The target is DsbA, a bacterial oxidoreductase that introduces disulfide bonds into proteins. The binder is a 67-residue helical minibinder.

Target sequence: MTVVEFSDFQCPFCGRFYKNVEPRLLDEYVKTGKVRFVYRDFAFLGDESTWAAEAAECADEQGKFWEYHNYLFERQNGENQGAFSKVNLKSFAKAVGLEGSKFDQCFDGGKYTAEVEKDLADARALGVNATPTSFINGVKVTGAVPYESFKVSIEEALANAAKE

Starting binder: MRSVRVSDLTEKGKEYARRKAKEWGYADILDDPKLFEMFAVMVSADEKMLAMMIREGLVKESWIRSQ

The two are predicted to dock like this:
């Protein structure tokens, strides 16, 4: 089954989800093949959120979305205060082993600007109003709830799928 | 629909939000007004939670009427 997280790299509660929920979700459900974990952009907290989302899409082109995603949350520091400036986002690409010239061409060219904007609009149409918001096999869970609550929602979705 | 800010909460609503923060392991945000504001907005964005908060008198009537 699929778990989709709508997230903003500047949102402190997305950072809490990354730190407190994601490691256990990966270990107990993703690595065991029970869950496919999908990240969706919801870049709504300003320019640095949009730039970070675009940068992560450029990293995905080189097969390093998750490495870049993790690096961003490890470097999260305030909202629109320069932590995710364009200069820093390019530096982070090099730090996670991306080819810098390819990354810079993608990022400076705005290759994913329209996609990030569309993903935000689509998420709002699905009723996403805050981050993080998860859909556990289509069932909406709003907020960075404790892992044990998230686990209950996953187990309910697994049990309901087995009734099919 | 406009977000529920901390200023839109009754005193009972603010106490509920502080208690919820502690329950979720976020006691450390209670001394940071910006993080507490973002927490309150996040929790009240859940439709079931918001409905309960309105029913239990946790959200000010002025906010309810402006919807």
């Amino acid at each position: 089954m699929t778990v989709v997280e709508f997230s903003d790299f500047q949102c402190p509660f997305c950072g809490r989800f990354y730190k407190n929920v994601e490691p256990r979700l990966l270990d107990e459900y993703v690595k065991t093949g029970k869950v496919r974990f999908v990240y969706r952009d919801f870049a709504f907290l300003g320019d640095e959120s949009t730039w970070a989302a675009e940068a992560a899409e450029c990293a995905d082109e080189q097969g390093k979305f998750w490495e870049y995603h993790n690096y961003l949350f490890e470097r999260q520091n305030g909202e629109n205060q320069g932590a995710f400036s364009k200069v820093n986002l390019k530096s982070f690409a090099k730090a996670v082993g991306l080819e810098g010239s390819k990354f810079d061409q993608c990022f400076d060219g705005g290759k994913y600007t329209a996609e990030v904007e569309k993903d935000l609009a689509d998420a709002r149409a699905l009723g996403v109003n805050a981050t993080p918001t998860s859909f556990i096999n289509g069932v909406k869970v709003t907020g960075a709830v404790p892992y044990e609550s998230f686990k209950v929602s996953i187990e309910e979705a697994l049990a309901n799928a087995a009734k099919e | 629909m406009r977000s529920v800010r901390v200023s839109d909460l009754t005193e009972k609503g603010k106490e509920y939000a502080r208690r919820k923060a502690k329950e979720w392991g976020y006691a450390d945000i209670l001394d940071d007004p910006k993080l507490f504001e973002m927490f309150a907005v996040m929790v009240s964005a859940d439709e079931k939670m918001l409905a309960m908060m309105i029913r239990e008198g946790l959200v000010k009537e002025s906010w309810i009427r402006s919807q």

The site on DsbA comprises helical Pro12, Phe13 and Arg16, strand residues Lys140 and Thr142, and loops including Asn129 to Pro132 and Gly143 to Pro146. All structures and binding effects here are computed, and would need experiments to confirm them. Each mutant is made from, and compared with, the template, meaning the best design so far.

## Ala45 to tyrosine

Q: I'm curious: does changing alanine 45 to tyrosine leave DsbA bound more firmly?

A: No, the predicted grip is weaker. In binder helix 3, Ala45 only grazes target Asn129, Ala130 and Thr142. The mutant has no reliable pose, perhaps because the ring lacks room.

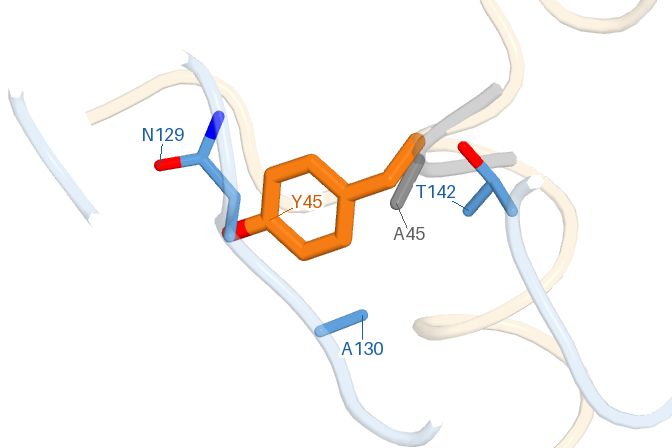
Alanine 45 (gray) to tyrosine (orange), with target Asn129, Ala130 and Thr142 (blue). In every panel, a dashed line is a polar contact in that particular model; a bond that most other predictions lack is treated as absent in the text.

## Asp46 to threonine

Q: I only have budget for better binders. Does aspartate 46 to threonine qualify?

A: It doesn't; predicted binding falls sharply. Asp46, in a binder loop, rests against target Thr142. Threonine leaves the docking uncertain, possibly because the loop needs aspartate's shape or charge.

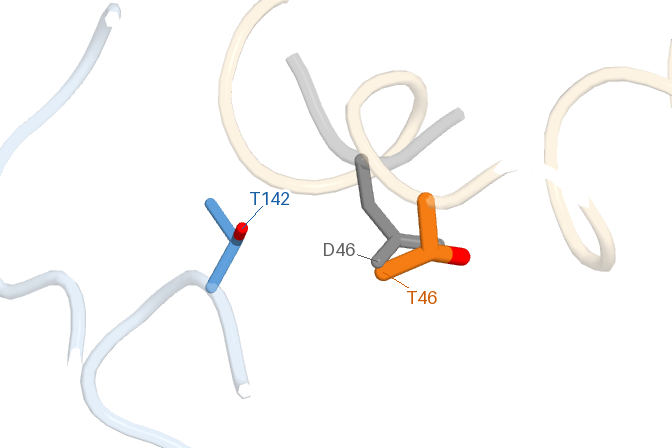
Aspartate 46 to threonine, with target Thr142.

## Trp24 to isoleucine

Q: Does tryptophan 24 to isoleucine leave binding intact?

A: No, it severely impairs modelled binding. Trp24, in binder helix 1, lies against target Ala144, Val145 and Pro146. Isoleucine yields no dependable pose, suggesting that hydrophobicity cannot replace the broad ring.

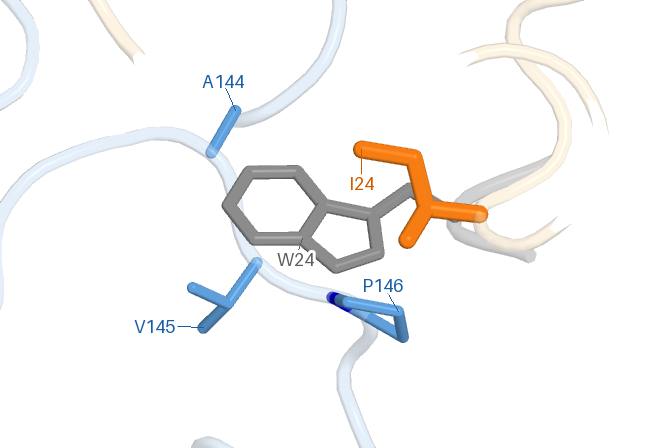
Tryptophan 24 to isoleucine, with target Ala144, Val145 and Pro146.

## Trp24 to arginine

Q: Does tryptophan 24 to arginine weaken the interaction?

A: Yes, greatly, by prediction. The binder can no longer be placed with confidence. A flexible, charged side chain probably makes a poor cover for the nonpolar target loop.

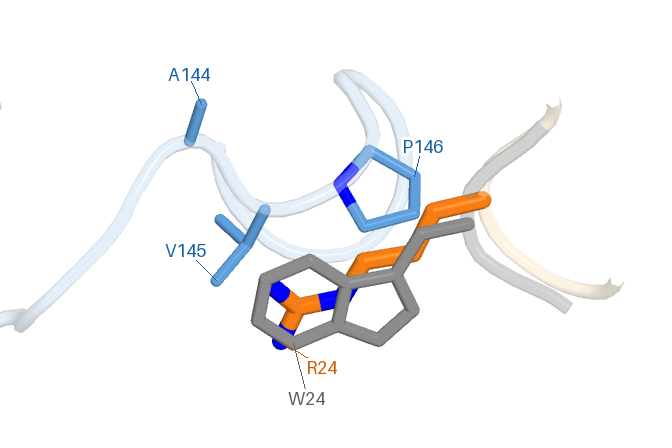
Tryptophan 24 to arginine, laid onto the template's pose, with target Ala144, Val145 and Pro146.

## Ser44 to alanine

Q: Could you tell me whether serine 44 to alanine improves affinity?

A: No, predicted affinity is about steady, so serine stays. Neither residue keeps a target contact from binder helix 3. Binder Met38 loses its packing against target Phe13, at no evident cost.

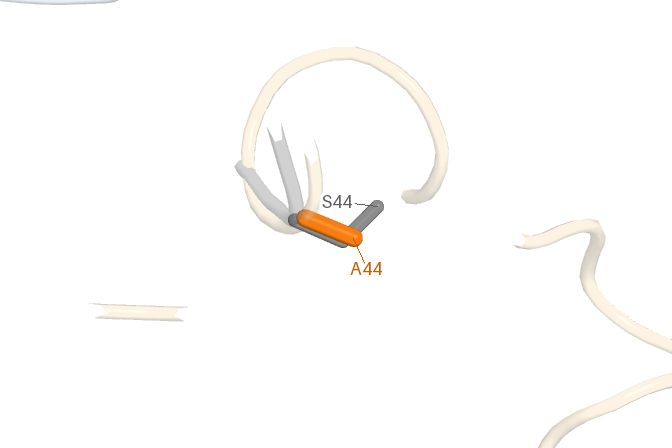
Serine 44 to alanine, with no target residue close enough to draw.

## Asp28 to methionine

Q: I wonder, does aspartate 28 to methionine give a firmer hold than the template has?

A: No, the computed hold is far weaker. Asp28, in binder helix 2, forms a salt bridge with target Arg16. Neutral methionine cannot, which may explain why no convincing pose emerges.

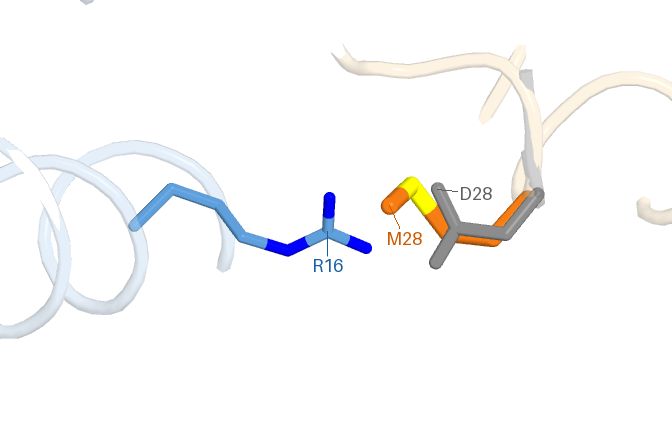
Aspartate 28 to methionine, laid onto the template's pose, with target Arg16.

## Glu47 to aspartate

Q: If I can only afford improvements, does glutamate 47 to aspartate qualify?

A: It doesn't; predicted binding is flat, and glutamate stays. In binder helix 4, the shorter side chain loses the salt bridge to target Lys140, suggesting that this pairing contributes little.

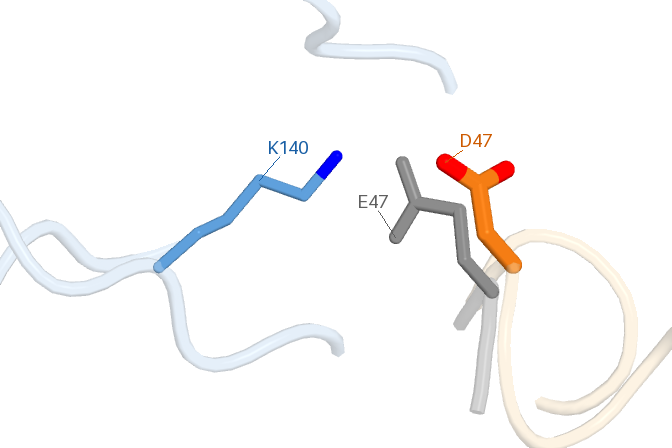
Glutamate 47 to aspartate, with target Lys140.

## Asp46 to leucine

Q: Is binding intact after changing aspartate 46 to leucine?

A: No, it is predicted to suffer badly. Packing against target Thr142 gives way to an uncertain pose. A bulkier, nonpolar residue seems ill suited to this binder loop.

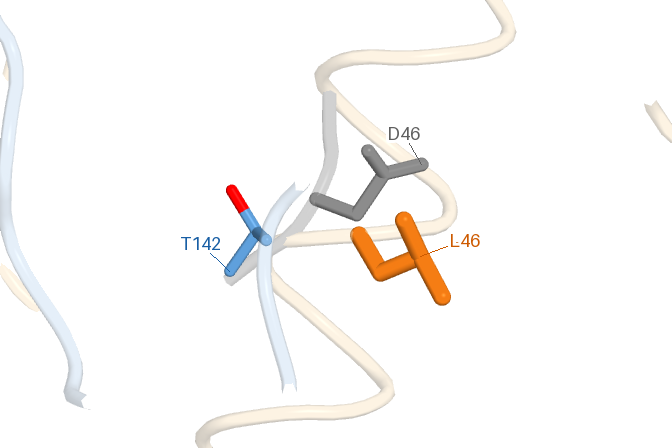
Aspartate 46 to leucine, with target Thr142.

## Tyr26 to histidine

Q: Does tyrosine 26 to histidine weaken the interaction?

A: No, the modelled interaction tightens, and this mutant becomes the template. In binder helix 2, histidine keeps tyrosine's packing against target Phe13 and Arg16 and its hydrogen bond to the backbone of target Ala144. It adds a hydrogen bond to Arg16, a plausible source of the gain, since histidine's ring nitrogens can both donate and accept.

Elsewhere, binder Trp24 gains contact with target Gly143 and binder Ala45 with target Asn129, while binder Met38 loses target Phe13.

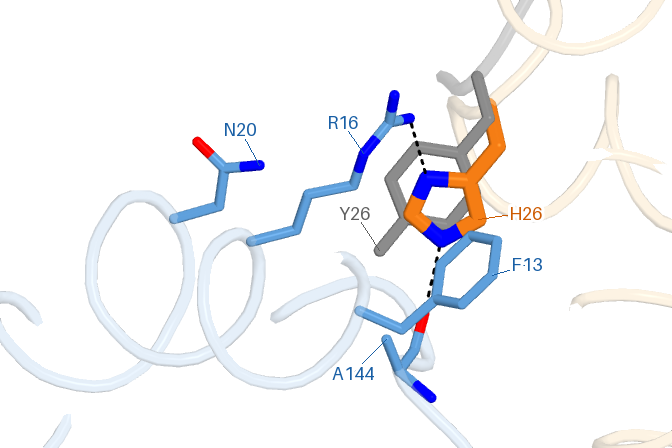
Tyrosine 26 to histidine, with target Phe13, Arg16, Asn20 and Ala144.

## Trp24 to methionine

Q: Would you tell me whether tryptophan 24 to methionine improves affinity?

A: No, expected affinity drops steeply. Tryptophan here covers target Gly143, Val145 and Pro146, whereas methionine gives no trustworthy pose. Like isoleucine and arginine, it lacks the large aromatic face this loop appears to need.

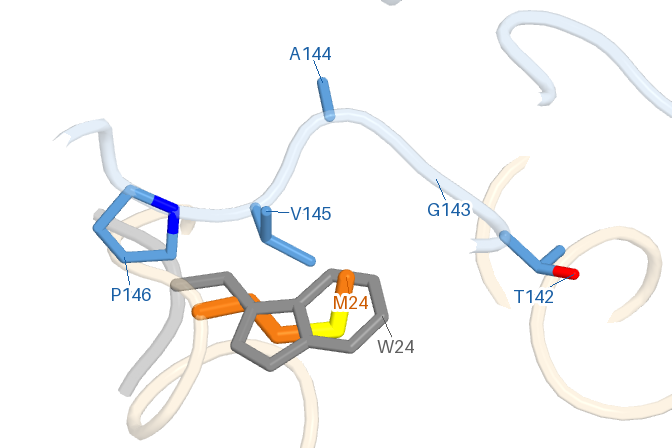
Tryptophan 24 to methionine, with target Thr142 through Pro146.

## His26 to glutamate

Q: I'd appreciate your insight: does histidine 26 to glutamate leave DsbA bound more firmly?

A: No, far less firmly in the prediction, and the docking is unresolved. Glutamate might seem a partner for target Arg16, but it probably cannot replace the ring packing that tyrosine and histidine both offer target Phe13.

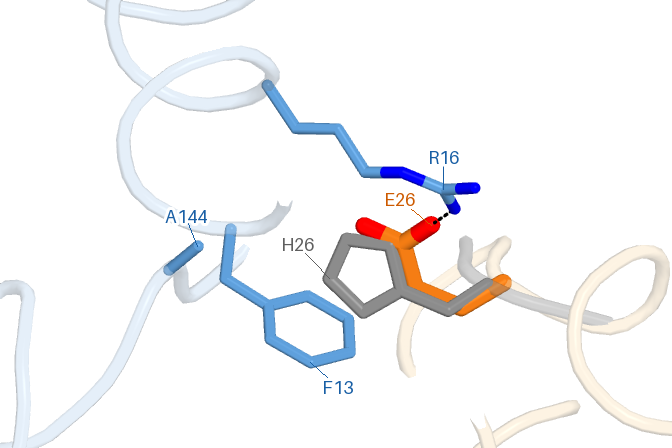
Histidine 26 to glutamate, with target Phe13, Arg16 and Ala144.

## Lys20 to leucine

Q: My budget covers only gains in binding. Does lysine 20 to leucine qualify?

A: It qualifies; predicted binding goes up, and Leu20 joins the template. Neither residue steadily touches DsbA, so contacts do not explain this. Leucine may stabilize binder helix 1, which also carries Trp24.

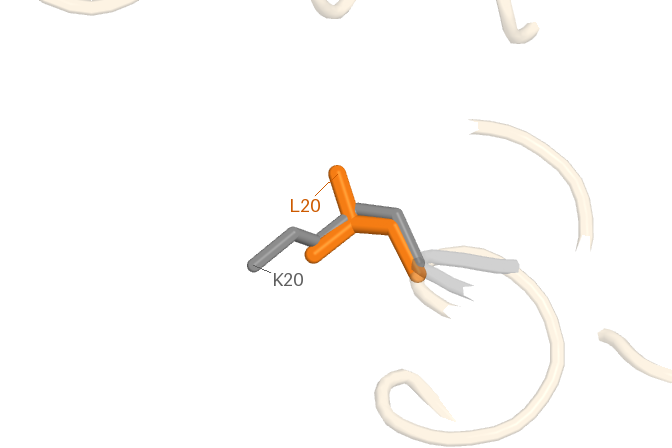
Lysine 20 to leucine, with no target residue close enough to draw.

## Lys22 to arginine

Q: Does lysine 22 to arginine leave binding intact?

A: Yes, computed binding is essentially untouched, and lysine stays. The substitution preserves a positive charge in binder helix 1, with no lasting target contact before or after.

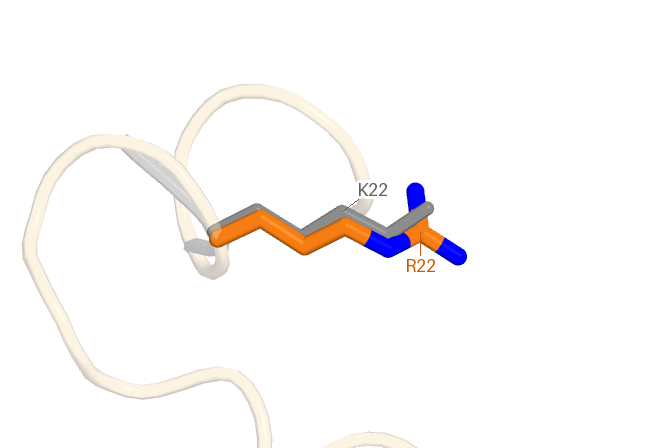
Lysine 22 to arginine, with no target residue in view.

## Asp46 to leucine, revisited

Q: With His26 and Leu20 in the binder, does aspartate 46 to leucine weaken the interaction?

A: Yes, the predicted interaction is much weaker. Asp46 now hydrogen-bonds to target Thr142 as well as packing against it. Leucine's side chain cannot make that bond, and again no reliable pose results.

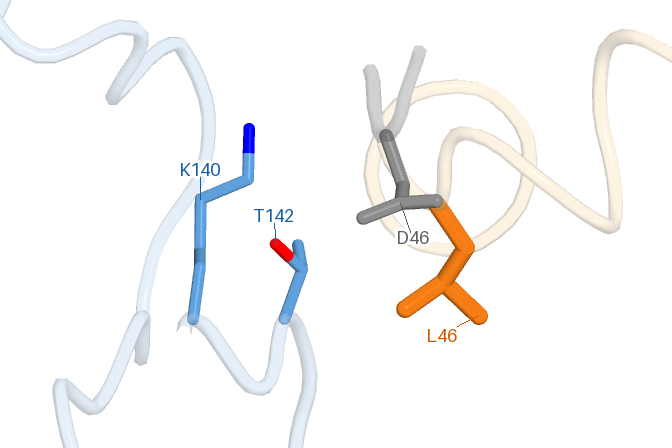
Aspartate 46 to leucine, with target Lys140 and Thr142.

## Leu35 to glutamine

Q: May I ask whether leucine 35 to glutamine improves affinity?

A: No, modelled affinity drops. In binder helix 3, glutamine keeps leucine's contact with target Pro12 and adds a hydrogen bond to target Arg16. That bond apparently fails to repay the cost of putting a polar group against proline's nonpolar ring.

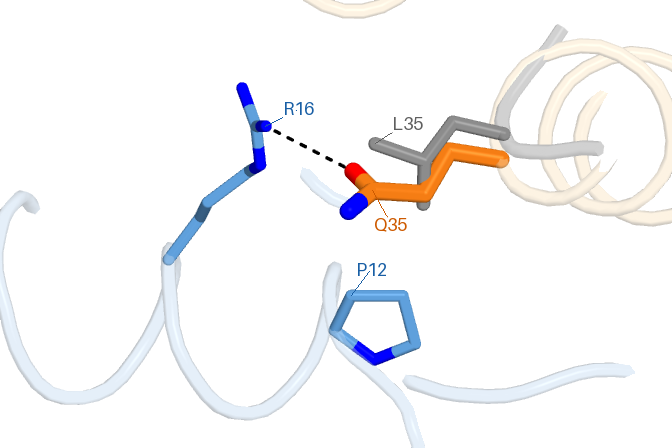
Leucine 35 to glutamine, with target Pro12 and Arg16.

## Asp46 to asparagine

Q: I'm curious: does aspartate 46 to asparagine give a firmer grip on DsbA?

A: No, the predicted grip is far weaker. Aspartate's bond and packing with target Thr142 give way to an unsettled pose. Asparagine is similar in size but neutral, as threonine and leucine are, so the charge probably matters.

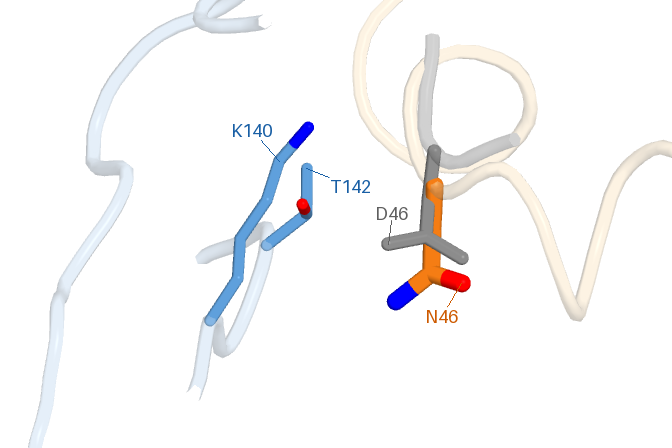
Aspartate 46 to asparagine, with target Lys140 and Thr142.

## Glu37 to aspartate

Q: I can fund only stronger binders. Does glutamate 37 to aspartate qualify?

A: It qualifies; computed binding rises, and Asp37 is carried forward. The substitution shortens an acidic side chain in binder helix 3. Neither version steadily contacts DsbA, leaving the gain unexplained.

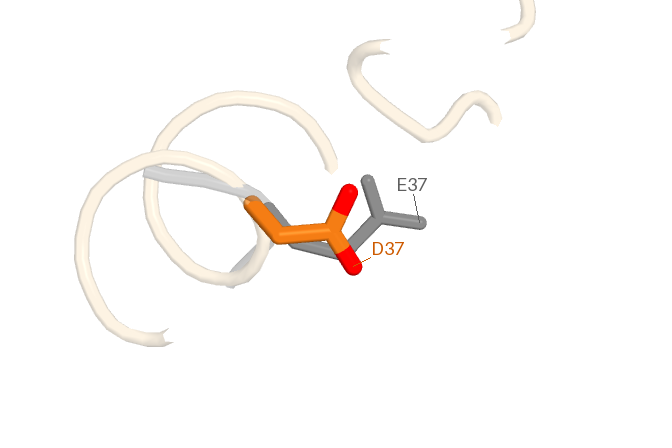
Glutamate 37 to aspartate, with no target residue in view.

## Ala40 to valine

Q: Does alanine 40 to valine leave binding intact?

A: Yes, and predicted binding improves, so Val40 enters the template. Neither residue has a persistent target contact to account for this. From helix 3, the larger valine might improve packing within the binder.

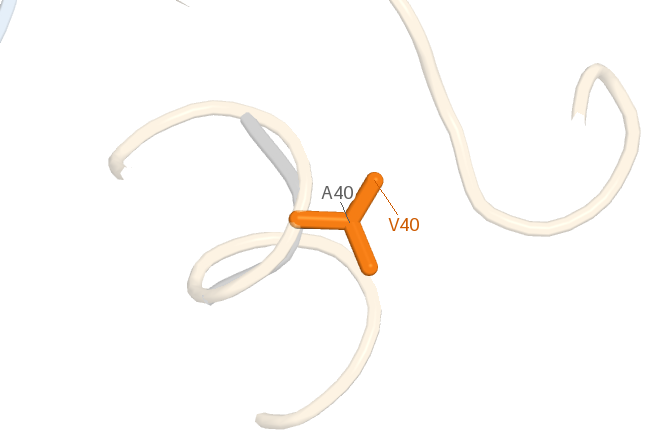
Alanine 40 to valine, with no target residue in view.

## The resulting design

The best design combines tyrosine 26 to histidine, lysine 20 to leucine, glutamate 37 to aspartate and alanine 40 to valine. It is predicted to bind far better than the start, with a confidently modelled interface.

Final binder: MRSVRVSDLTEKGKEYARRLAKEWGHADILDDPKLFDMFVVMVSADEKMLAMMIREGLVKESWIRSQ

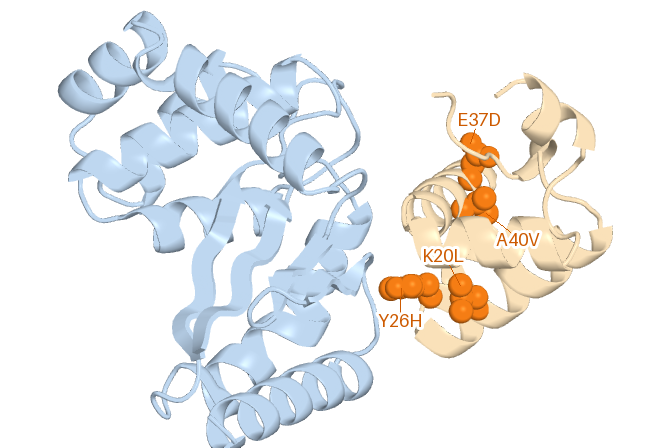
The final complex, with DsbA pale blue, the binder pale orange and side chains that differ from the start as orange spheres.

## What DsbA wants from a binder

The predictions favor four anchors on the binder: broad, aromatic Trp24 over target Gly143 to Pro146; His26, a hydrogen-bonding ring, against target Phe13, Arg16 and Ala144; acidic Asp28 opposite target Arg16; and Asp46 at target Thr142.

Around them, binder Ile29, Phe39 and Met42 form a nonpolar surface against target Phe13, while binder Leu35 and Met38 meet target Pro12, though only Leu35 is tested by substitution. The predictions also favor small Ala45 and, without direct contact, Leu20, Asp37 and Val40 in the binder. The salt bridge from binder Glu47 appears dispensable and is absent from the final model.

They disfavor removing the ring at binder position 24 or 26, losing the negative charge at 28 or 46, and placing a polar amide at 35 or a bulky ring at 45.